Side-chain swaps in a nanobody against a clostridial nuclease

The target is a nuclease from Clostridia: MKDIPLESNIQKDILKYLKSRNDCWFFKAHSGSSYSSKGTPDIIGHYRGLFVGFEVKRPKVGVLSDLQANTIRKINTTGGRAYIVTSVEEVKEILENVG

The starting nanobody, numbered sequentially along its chain, is: EVQLQASGGGLVQAGGSLRLSCAASGRTFPINAMAWFRQAPGKEREFVTAIRAIRSRTSYTDSVKGRFTISRDNAKNTVYLEMNSLKPEDTAVYYCATSVVVGDNLKLLEGDVDYWGQGTQVTVSS

Structure prediction before any mutation:
């Protein structure tokens, strides 16, 4: 039986992939303090000048909070891009289709 | 804003088939899911099916599984609903819908929908 990967491992794989590219810059958004913007996607940066955020969830078991959903909606309706992803493969597909 | 144009409805006899189309235009990205809902006369609008933009995962309400197929044409920004083995209880106005916030769970509620199309009438006669 395959184990569902931990969210942190998925994030690590996504960041490794993004760092291997020459057309983007991303970092892991840390929110370990009360000063941080709540609901910020786990990984944020730019792809060819466009603001992009990735909210990382474990496949099948990951849960999206209302705060995360509202933040993603606001980014997407104001000119940015925010996506919910469960794997590096989804990130690859997104970047191939972002336009 | 996103504009959705649904088409392909009509009158068909029970057992027949129809293909609905929903074309998305405007500032349409990132759309994480496109979905079909339907509303029969005197009933609440209900979820029918959805397709995730990424990796094309799908989900269906139980009453249409095996009869309806949702698909997506990325080149045309269009989602299709192939409806086979139609029954009189499938009679409804069918609405395409989008959500910009959908994770791995593709079972949408009305509150999850960000943009609605105008709907297209499907009538199945016995």
């Amino acid at each position: 039986m395959k184990d569902i990967p931990l969210e942190s491992n998925i994030q690590k794989d996504i960041l490794k992939y993004l760092k291997s590219r020459n057309d983007c810059w991303f970092f892991k958004a840390h929110s370990g303090s009360s000063y941080s913007s709540k609901g910020t996607p786990d990984i944020i940066g730019h792809y060819r000048g466009l603001f992009v955020g990735f909210e990382v969830k474990r496949p099948k078991v990951g849960v999206l909070s209302d705060l995360q959903a509202n933040t993603i909606r606001k980014i997407n309706t104001t000119g940015g891009r925010a996506y919910i992803v469960t794997s590096v493969e989804e990130v690859k597909e997104i970047l191939e289709n972002v336009g | 804003e996103v504009q959705l144009q649904a088409s392909g409805g009509g009158l068909v006899q029970a057992g027949g088939s129809l293909r609905l189309s929903c074309a998305a235009s405007g500032r349409t990205f990132p759309i994480n899911a496109m979905a079909w809902f339907r509303q029969a006369p005197g009933k609440e609008r209900e979820f029918v099916t959805a397709i995730r933009a990424i990796r094309s995962r799908t989900s269906y309400t139980d009453s249409v599984k095996g009869r309806f197929t949702i698909s997506r044409d990325n080149a045309k920004n269009t989602v299709y609903l192939e409806m086979n083995s139609l029954k009189p209880e499938d009679t409804a106005v069918y609405y395409c819908a989008t959500s910009v916030v959908v994770g791995d769970n593709l079972k949408l509620l009305e509150g999850d929908v960000d943009y609605w199309g105008q709907g297209t009438q499907v009538t199945v006669s016995s």

Every structure and binding outcome here comes from computation, not measurement.

Step 1. The starting nanobody has no reliable placement on the target. Does putting tyrosine in place of its Phe29 (CDR1) and asparagine in place of Val100 (CDR3) sacrifice binding strength?

Prediction: Yes, modelled strength is sacrificed. Placement stays uncertain, so no contact explains why.

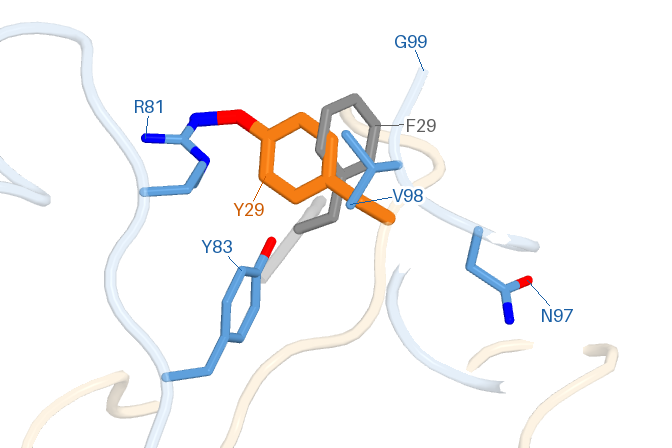
Tyrosine in place of Phe29 near target Arg81 and Tyr83, with the old binder overlaid on the new pose (old side chain gray, new orange, target blue). Only one of the repeated predictions is pictured each time, with dashes for its possible hydrogen bonds; the text counts only contacts that most of the models share.

Step 2. What verdict would you give arginine in place of both Pro30 (CDR1) and Gly103 (CDR3), plus threonine in place of Val100, in the same unplaced nanobody?

Prediction: Unfavourable; computed binding goes down, again without a trustworthy interface to interpret.

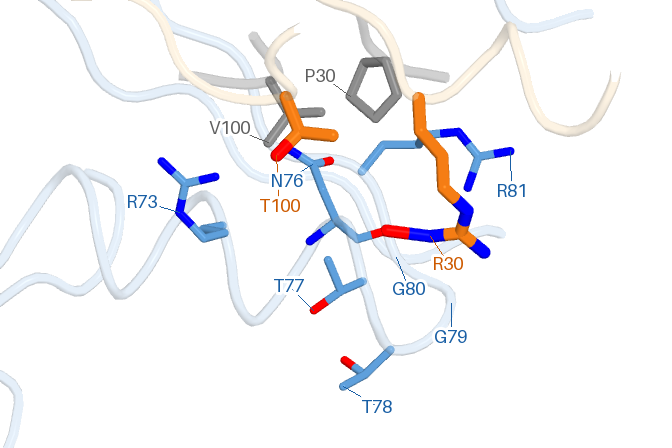
Arginine at 30 and threonine at 100, near target Arg73, Asn76 and Arg81.

Step 3. Still with no dependable contacts, what is the expected binding outcome of glutamine in place of Asn32 (CDR1) and tyrosine in place of Asp104 (CDR3)?

Prediction: Probably improved binding. Gln32 hydrogen-bonds to the target's Ala82 backbone and rests against its Tyr83, while Tyr104 lies on target Pro59, Lys60 and Thr86. The longer amide, the aromatic ring or both may anchor the nanobody. This design becomes the parent, the base for further swaps.

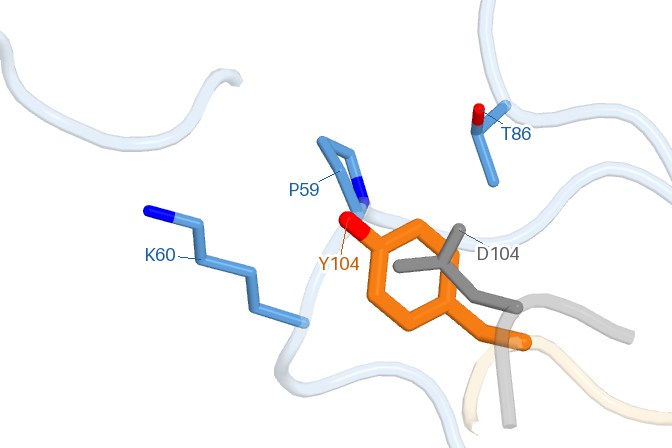
Tyrosine in place of Asp104, with target Pro59, Lys60 and Thr86.

Step 4. The parent's Phe29 touches target Thr77, and its Ile54 (CDR2) touches target Glu93 and Ile94. Does glycine in place of Phe29, with valine in place of Ile54, sacrifice binding strength?

Prediction: No, predicted strength improves, and both swaps join the parent. Gly29 grazes target Arg81, and Val54 sits against target Glu90 and Ile94. Smaller residues may let the loops settle better, although binder Arg27 now approaches the similarly charged Arg81.

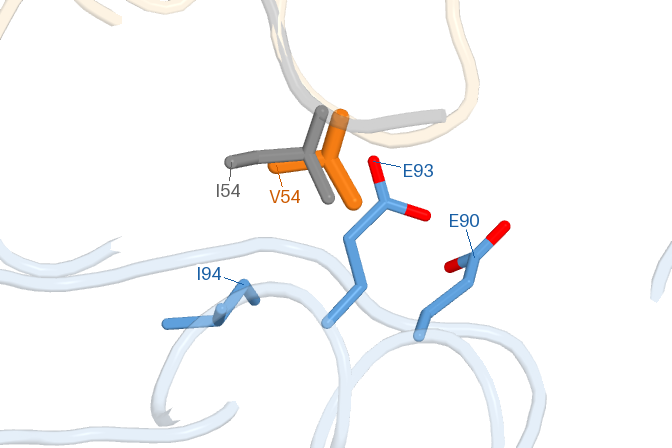
Valine in place of Ile54, with target Glu90, Glu93 and Ile94.

Step 5. Binder Val100 contacts target Arg73 and Asn76, its backbone hydrogen-bonding to the latter, and Tyr104 covers target Pro59, Lys60 and Thr86. What verdict would you give alanine in place of Val100 and proline in place of Tyr104?

Prediction: Very unfavourable; modelled binding falls sharply and placement becomes uncertain. Both swaps remove packing surface, and proline may also distort CDR3.

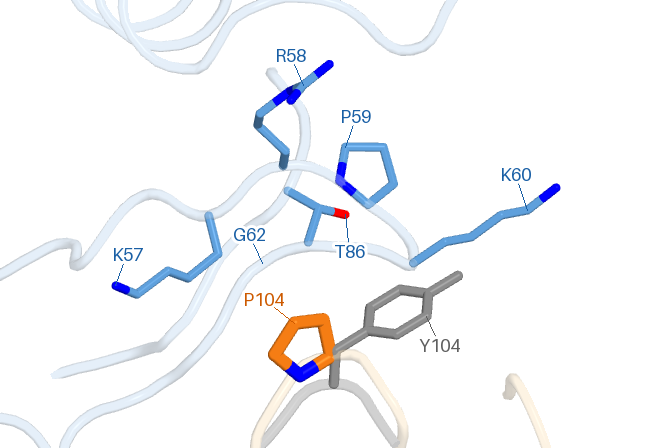
Proline in place of Tyr104, with target Pro59, Lys60 and Thr86.

Step 6. Binder Pro30 rests on target Asn76 and Arg81, and Val100 on target Arg73 and Asn76. What outcome is expected from tryptophan in place of Pro30 and tyrosine in place of Val100?

Prediction: Probably much diminished binding. Trp30 keeps proline's contacts and hydrogen-bonds to the target's Gly80 backbone. Tyr100 meets target Asn76 and Thr77 but loses Arg73 and the backbone hydrogen bond, and binder Arg55 stops packing against target Glu93. The rings may be too bulky.

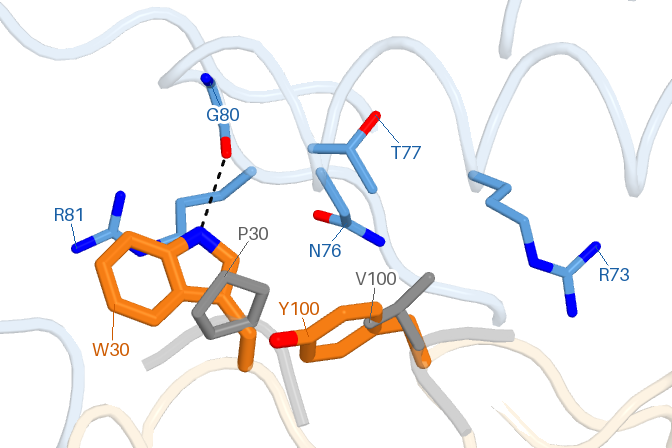
Tyrosine at 100 and tryptophan at 30, with target Arg73, Asn76 and Arg81.

Step 7. Binder Gly29 skims target Arg81, which Pro30 contacts along with target Asn76. Does aspartate in place of Gly29, with asparagine in place of Pro30, sacrifice strength?

Prediction: Yes, computed strength drops. Yet Asp29 forms a salt bridge with Arg81, and Asn30 touches Arg81 and hydrogen-bonds to the Asn76 backbone. These polar bonds may not repay the cost of shedding water.

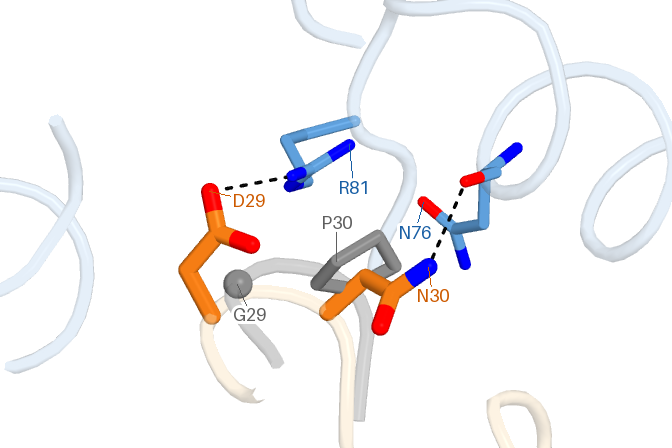
Asparagine at 30 and aspartate at 29, with target Asn76 and Arg81.

Step 8. In CDR3, Val102 brushes target Leu64 and Ile84, Gly103 brushes Leu64, and Asp112 brushes target Arg73. What verdict would you give asparagine, threonine and glutamine in their respective places?

Prediction: Very unfavourable; predicted binding goes far down, and no reliable placement remains. Such light contacts hardly explain so large a loss.

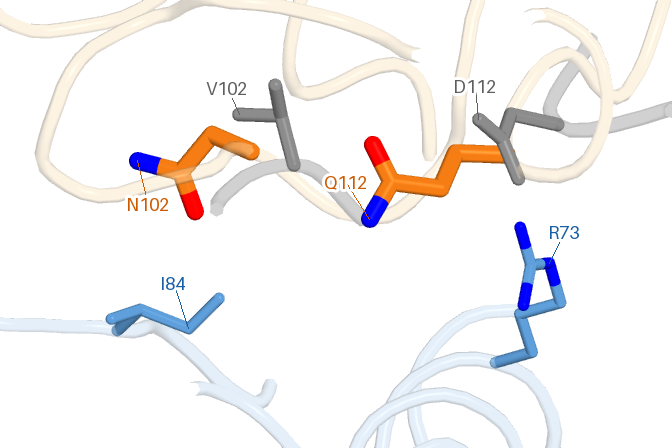
Asparagine at 102 and glutamine at 112, with target Arg73 and Ile84.

Step 9. Binder Pro30 meets target Asn76 and Arg81, while Asn105 (CDR3) has no lasting partner. What is the expected outcome of lysine in place of Pro30 and serine in place of Asn105?

Prediction: Probably greatly diminished binding. Lys30 keeps only Asn76, Ser105 gains nothing, and binder Tyr104 loses target Thr86. Repulsion between the lysine and Arg81 may contribute.

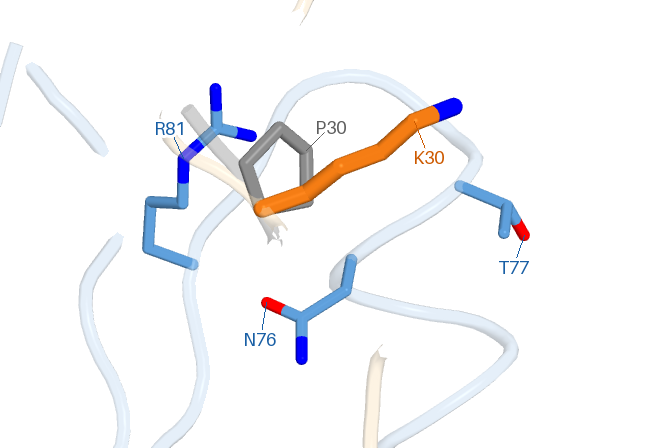
Lysine in place of Pro30, with target Asn76, Thr77 and Arg81.

Step 10. In CDR2, Arg52 hydrogen-bonds to the target's Ile84 backbone and salt-bridges its Glu90, while Arg55 touches Glu90 and salt-bridges target Glu93. Binder Asp112 grazes target Arg73. Do histidine in place of Arg52, lysine in place of Arg55 and tyrosine in place of Asp112 sacrifice strength?

Prediction: Yes, modelled strength is sacrificed. His52 disengages, Lys55 takes over the Ile84 and Glu90 bonds but leaves Glu93, and Tyr112 meets target Ala69. One lysine seemingly cannot do the work of two arginines.

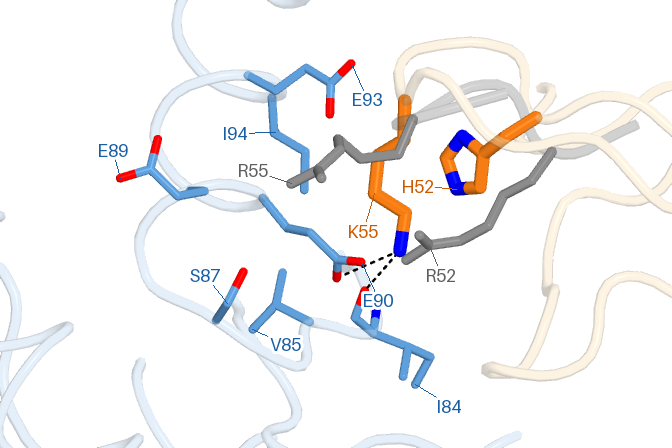
Lysine at 55 and histidine at 52, with target Ile84, Glu90 and Glu93.

Step 11. Binder Val100 lies against target Arg73 and Asn76, and Gly103 skims target Leu64. What verdict would you give isoleucine in place of Val100 and serine in place of Gly103?

Prediction: Unfavourable; computed binding goes down. Ile100 keeps Arg73 and the backbone bond to Asn76, but not the packing against Asn76, and Ser103 loses Leu64. Binder Val101 gains Arg73, while Arg55 loses packing with target Glu93. Glycine's flexibility may matter, though neither swap is isolated.

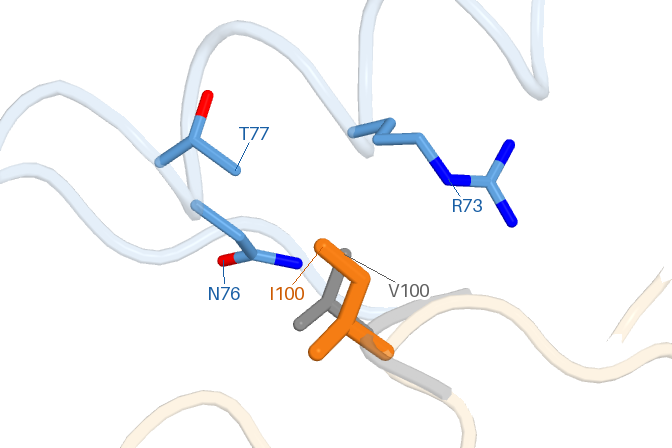
Isoleucine in place of Val100, with target Arg73, Asn76 and Thr77.

Step 12. Binder Pro30 touches target Asn76 and Arg81, and Gly103 just reaches target Leu64. What outcome is expected from methionine in place of Pro30 and lysine in place of Gly103?

Prediction: Probably diminished binding. Met30 trades Arg81 for target Thr77, and Lys103 only brushes Leu64. Binder Arg52 loses its bond to the target's Ile84 backbone, perhaps outweighing a new contact between binder Val101 and target Arg73.

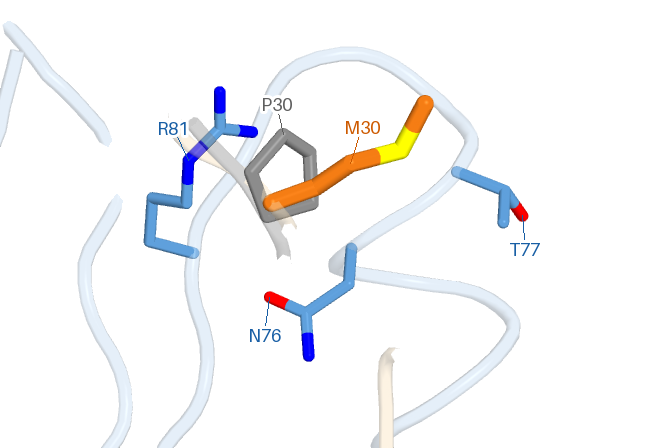
Methionine in place of Pro30, with target Asn76, Thr77 and Arg81.

Step 13. The CDR2 residues Arg55 and Arg57 salt-bridge target Glu93 and Glu90 respectively, and Pro30 sits on target Asn76 and Arg81. Do isoleucine in place of Pro30, glycine in place of Arg55 and isoleucine in place of Arg57 sacrifice strength?

Prediction: Yes, predicted strength declines. Ile30 keeps proline's partners, but Gly55 retains only a backbone bond to Glu93 and Ile57 disengages. Losing the salt bridges is the likely cost, even though binder Arg72 now pairs with Glu93.

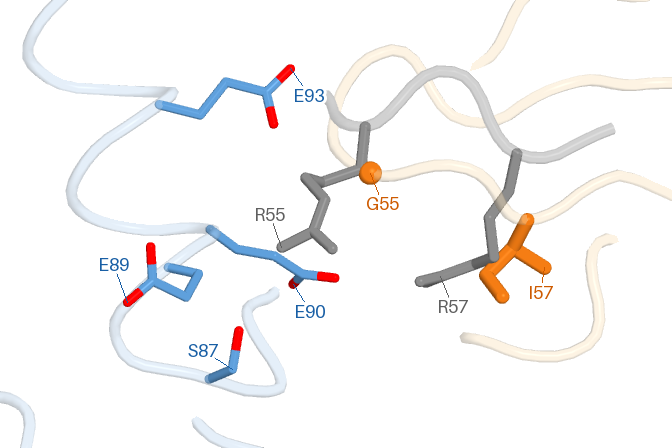
Glycine at 55 and isoleucine at 57, with target Glu90 and Glu93.

Step 14. Binder Gly29 grazes target Arg81, and Arg52 bonds to target Ile84 and Glu90. What verdict would you give leucine in place of Gly29 and phenylalanine in place of Arg52?

Prediction: Very unfavourable; modelled binding drops steeply, leaving no dependable placement. Phenylalanine can form neither of arginine's bonds, and leucine may crowd CDR1.

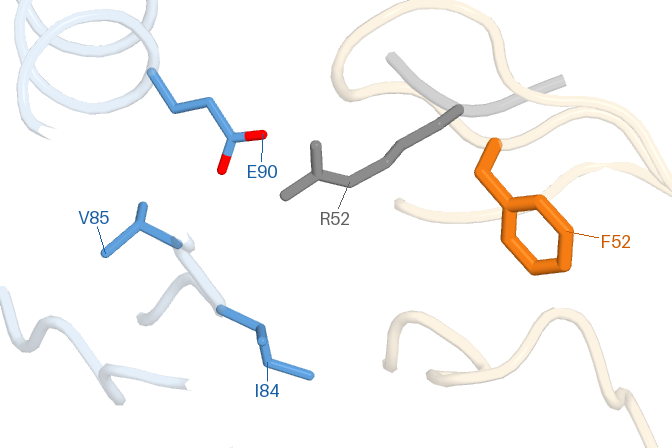
Phenylalanine in place of Arg52, with target Ile84, Val85 and Glu90.

Step 15. Binder Val54 rests on target Glu90 and Ile94, and Arg57 pairs with that glutamate. What is the expected outcome of proline in place of Val54 and tyrosine in place of Arg57?

Prediction: Probably much weaker binding, with placement again uncertain. Proline may bend CDR2, and tyrosine lacks the charge that complements Glu90.

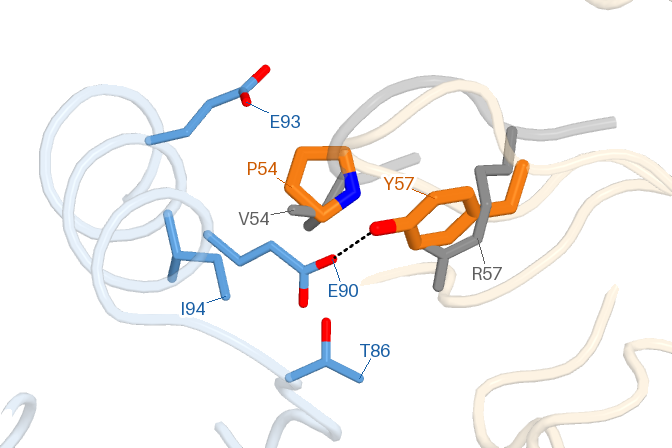
Proline at 54 and tyrosine at 57, with target Glu90, Glu93 and Ile94.

Step 16. Binder Pro30 contacts target Asn76 and Arg81, Ala53 (CDR2) skims target Glu93, and Val100 contacts target Arg73 and Asn76. Does isoleucine in place of both Pro30 and Val100, with leucine in place of Ala53, sacrifice strength?

Prediction: No, computed strength improves greatly, and all three swaps enter the parent. Ile30 rests on Asn76, Ile100 and binder Val101 press against Arg73, and the backbone bond to Asn76 survives. Leu53 only skims Glu93, and binder Tyr104 loses target Thr86. Added nonpolar bulk may improve the fit, but the contacts do not explain the size of the gain, and each isoleucine also appears in a losing combination.

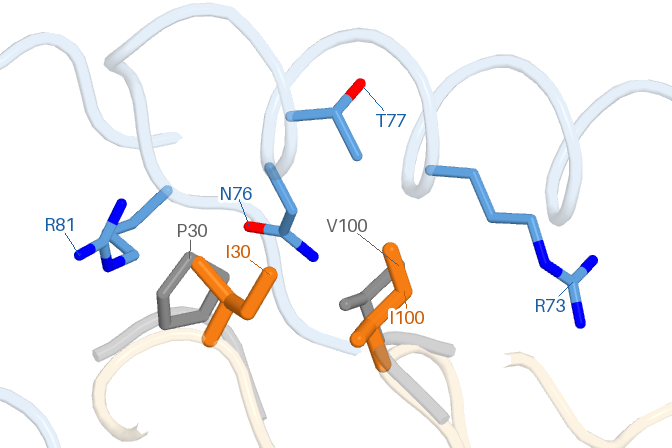
Isoleucines at 100 and 30, with target Arg73, Asn76 and Arg81.

Step 17. In CDR3, Val101 nestles against target Ala69, Ile72 and Arg73, while Val113 has no stable contact. What verdict would you give alanine in place of Val101 and tyrosine in place of Val113?

Prediction: Neutral; predicted binding is about flat, and the parent stays. Ala101 keeps the same partners and Tyr113 finds none, suggesting that a small side chain suffices at 101. Gains elsewhere, including a bond from binder Asn105 to the target's Lys60 backbone, may offset Gln32 leaving target Tyr83.

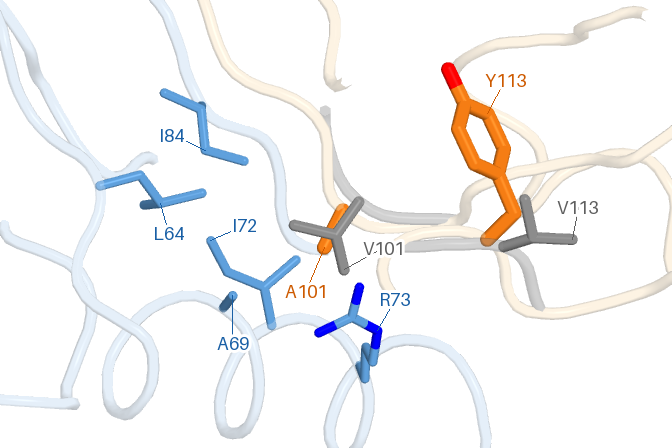
Alanine at 101 and tyrosine at 113, with target Ala69, Ile72 and Arg73.

Step 18. Binder Ile100 leans on target Arg73, and Tyr104 on target Pro59 and Lys60. What outcome is expected from serine in place of Ile100 and phenylalanine in place of Tyr104?

Prediction: Probably severely diminished binding. Phe104 keeps tyrosine's contacts, whereas Ser100 engages target Asn76 but loses Arg73. Lost nonpolar packing at 100 seems the likelier cause, though tyrosine's hydroxyl could matter too.

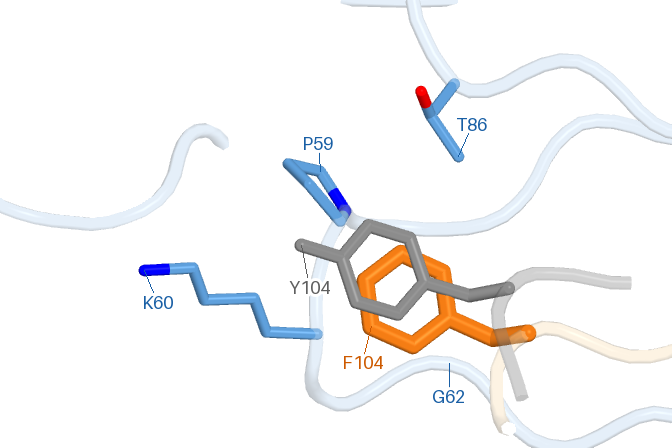
Phenylalanine in place of Tyr104, with target Pro59 and Lys60.

Step 19. Binder Gly29 and Ser99 (CDR3) lightly touch target Arg81 and Arg73 respectively. Does threonine in place of Gly29, with phenylalanine in place of Ser99, sacrifice strength?

Prediction: Yes, modelled strength is sacrificed. Thr29 hydrogen-bonds to Arg81, but Phe99 finds no steady partner and binder Arg52 loses the target's Ile84 backbone. The extra bulk may shift the loops.

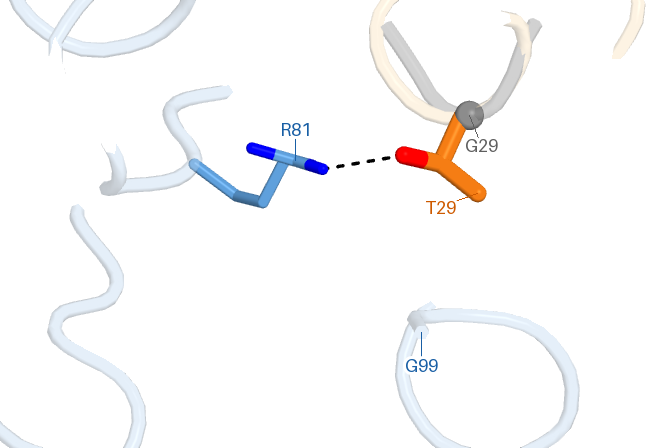
Threonine in place of Gly29, with target Arg81.

The best design comes from step 16 and also carries the swaps of steps 3 and 4. It has a confidently modelled interface and is predicted to bind far better than the start: EVQLQASGGGLVQAGGSLRLSCAASGRTGIIQAMAWFRQAPGKEREFVTAIRLVRSRTSYTDSVKGRFTISRDNAKNTVYLEMNSLKPEDTAVYYCATSIVVGYNLKLLEGDVDYWGQGTQVTVSS

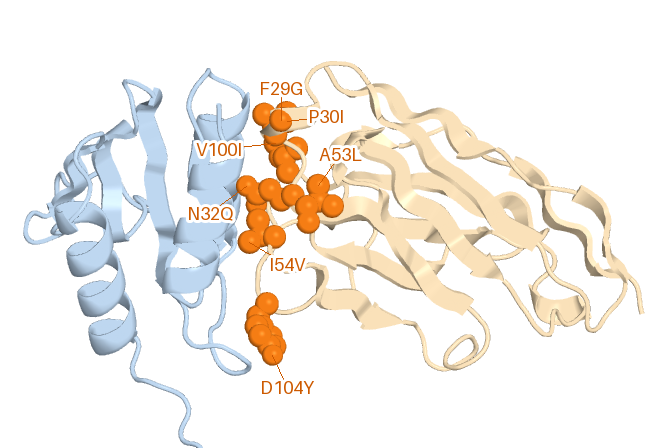
The final complex, with the target pale blue, the binder pale orange and side chains that differ from the start as orange spheres.

For this target, the predictions favour a binder that engages with all three loops. In CDR1, they favour glycine at 29, isoleucine at 30 against target Asn76, and glutamine at 32 reaching the target's Ala82 backbone. In CDR2, they favour arginines at 52, 55 and 57 facing the target's acidic Glu90 and Glu93, with leucine at 53 and a compact valine at 54 against target Ile94. In CDR3, they favour aliphatic residues at 100 and 101 along the target's helix around Arg73, which binder Asp112 and Asp114 also engage, and tyrosine at 104 against target Pro59 and Lys60.

The predictions disfavour removing the CDR2 arginines, enlarging Gly29 or Gly103, positive charge at 30, proline at 54 or 104, and tiny, polar or aromatic residues at 100. Because every step combines swaps, these preferences are best supported as combinations.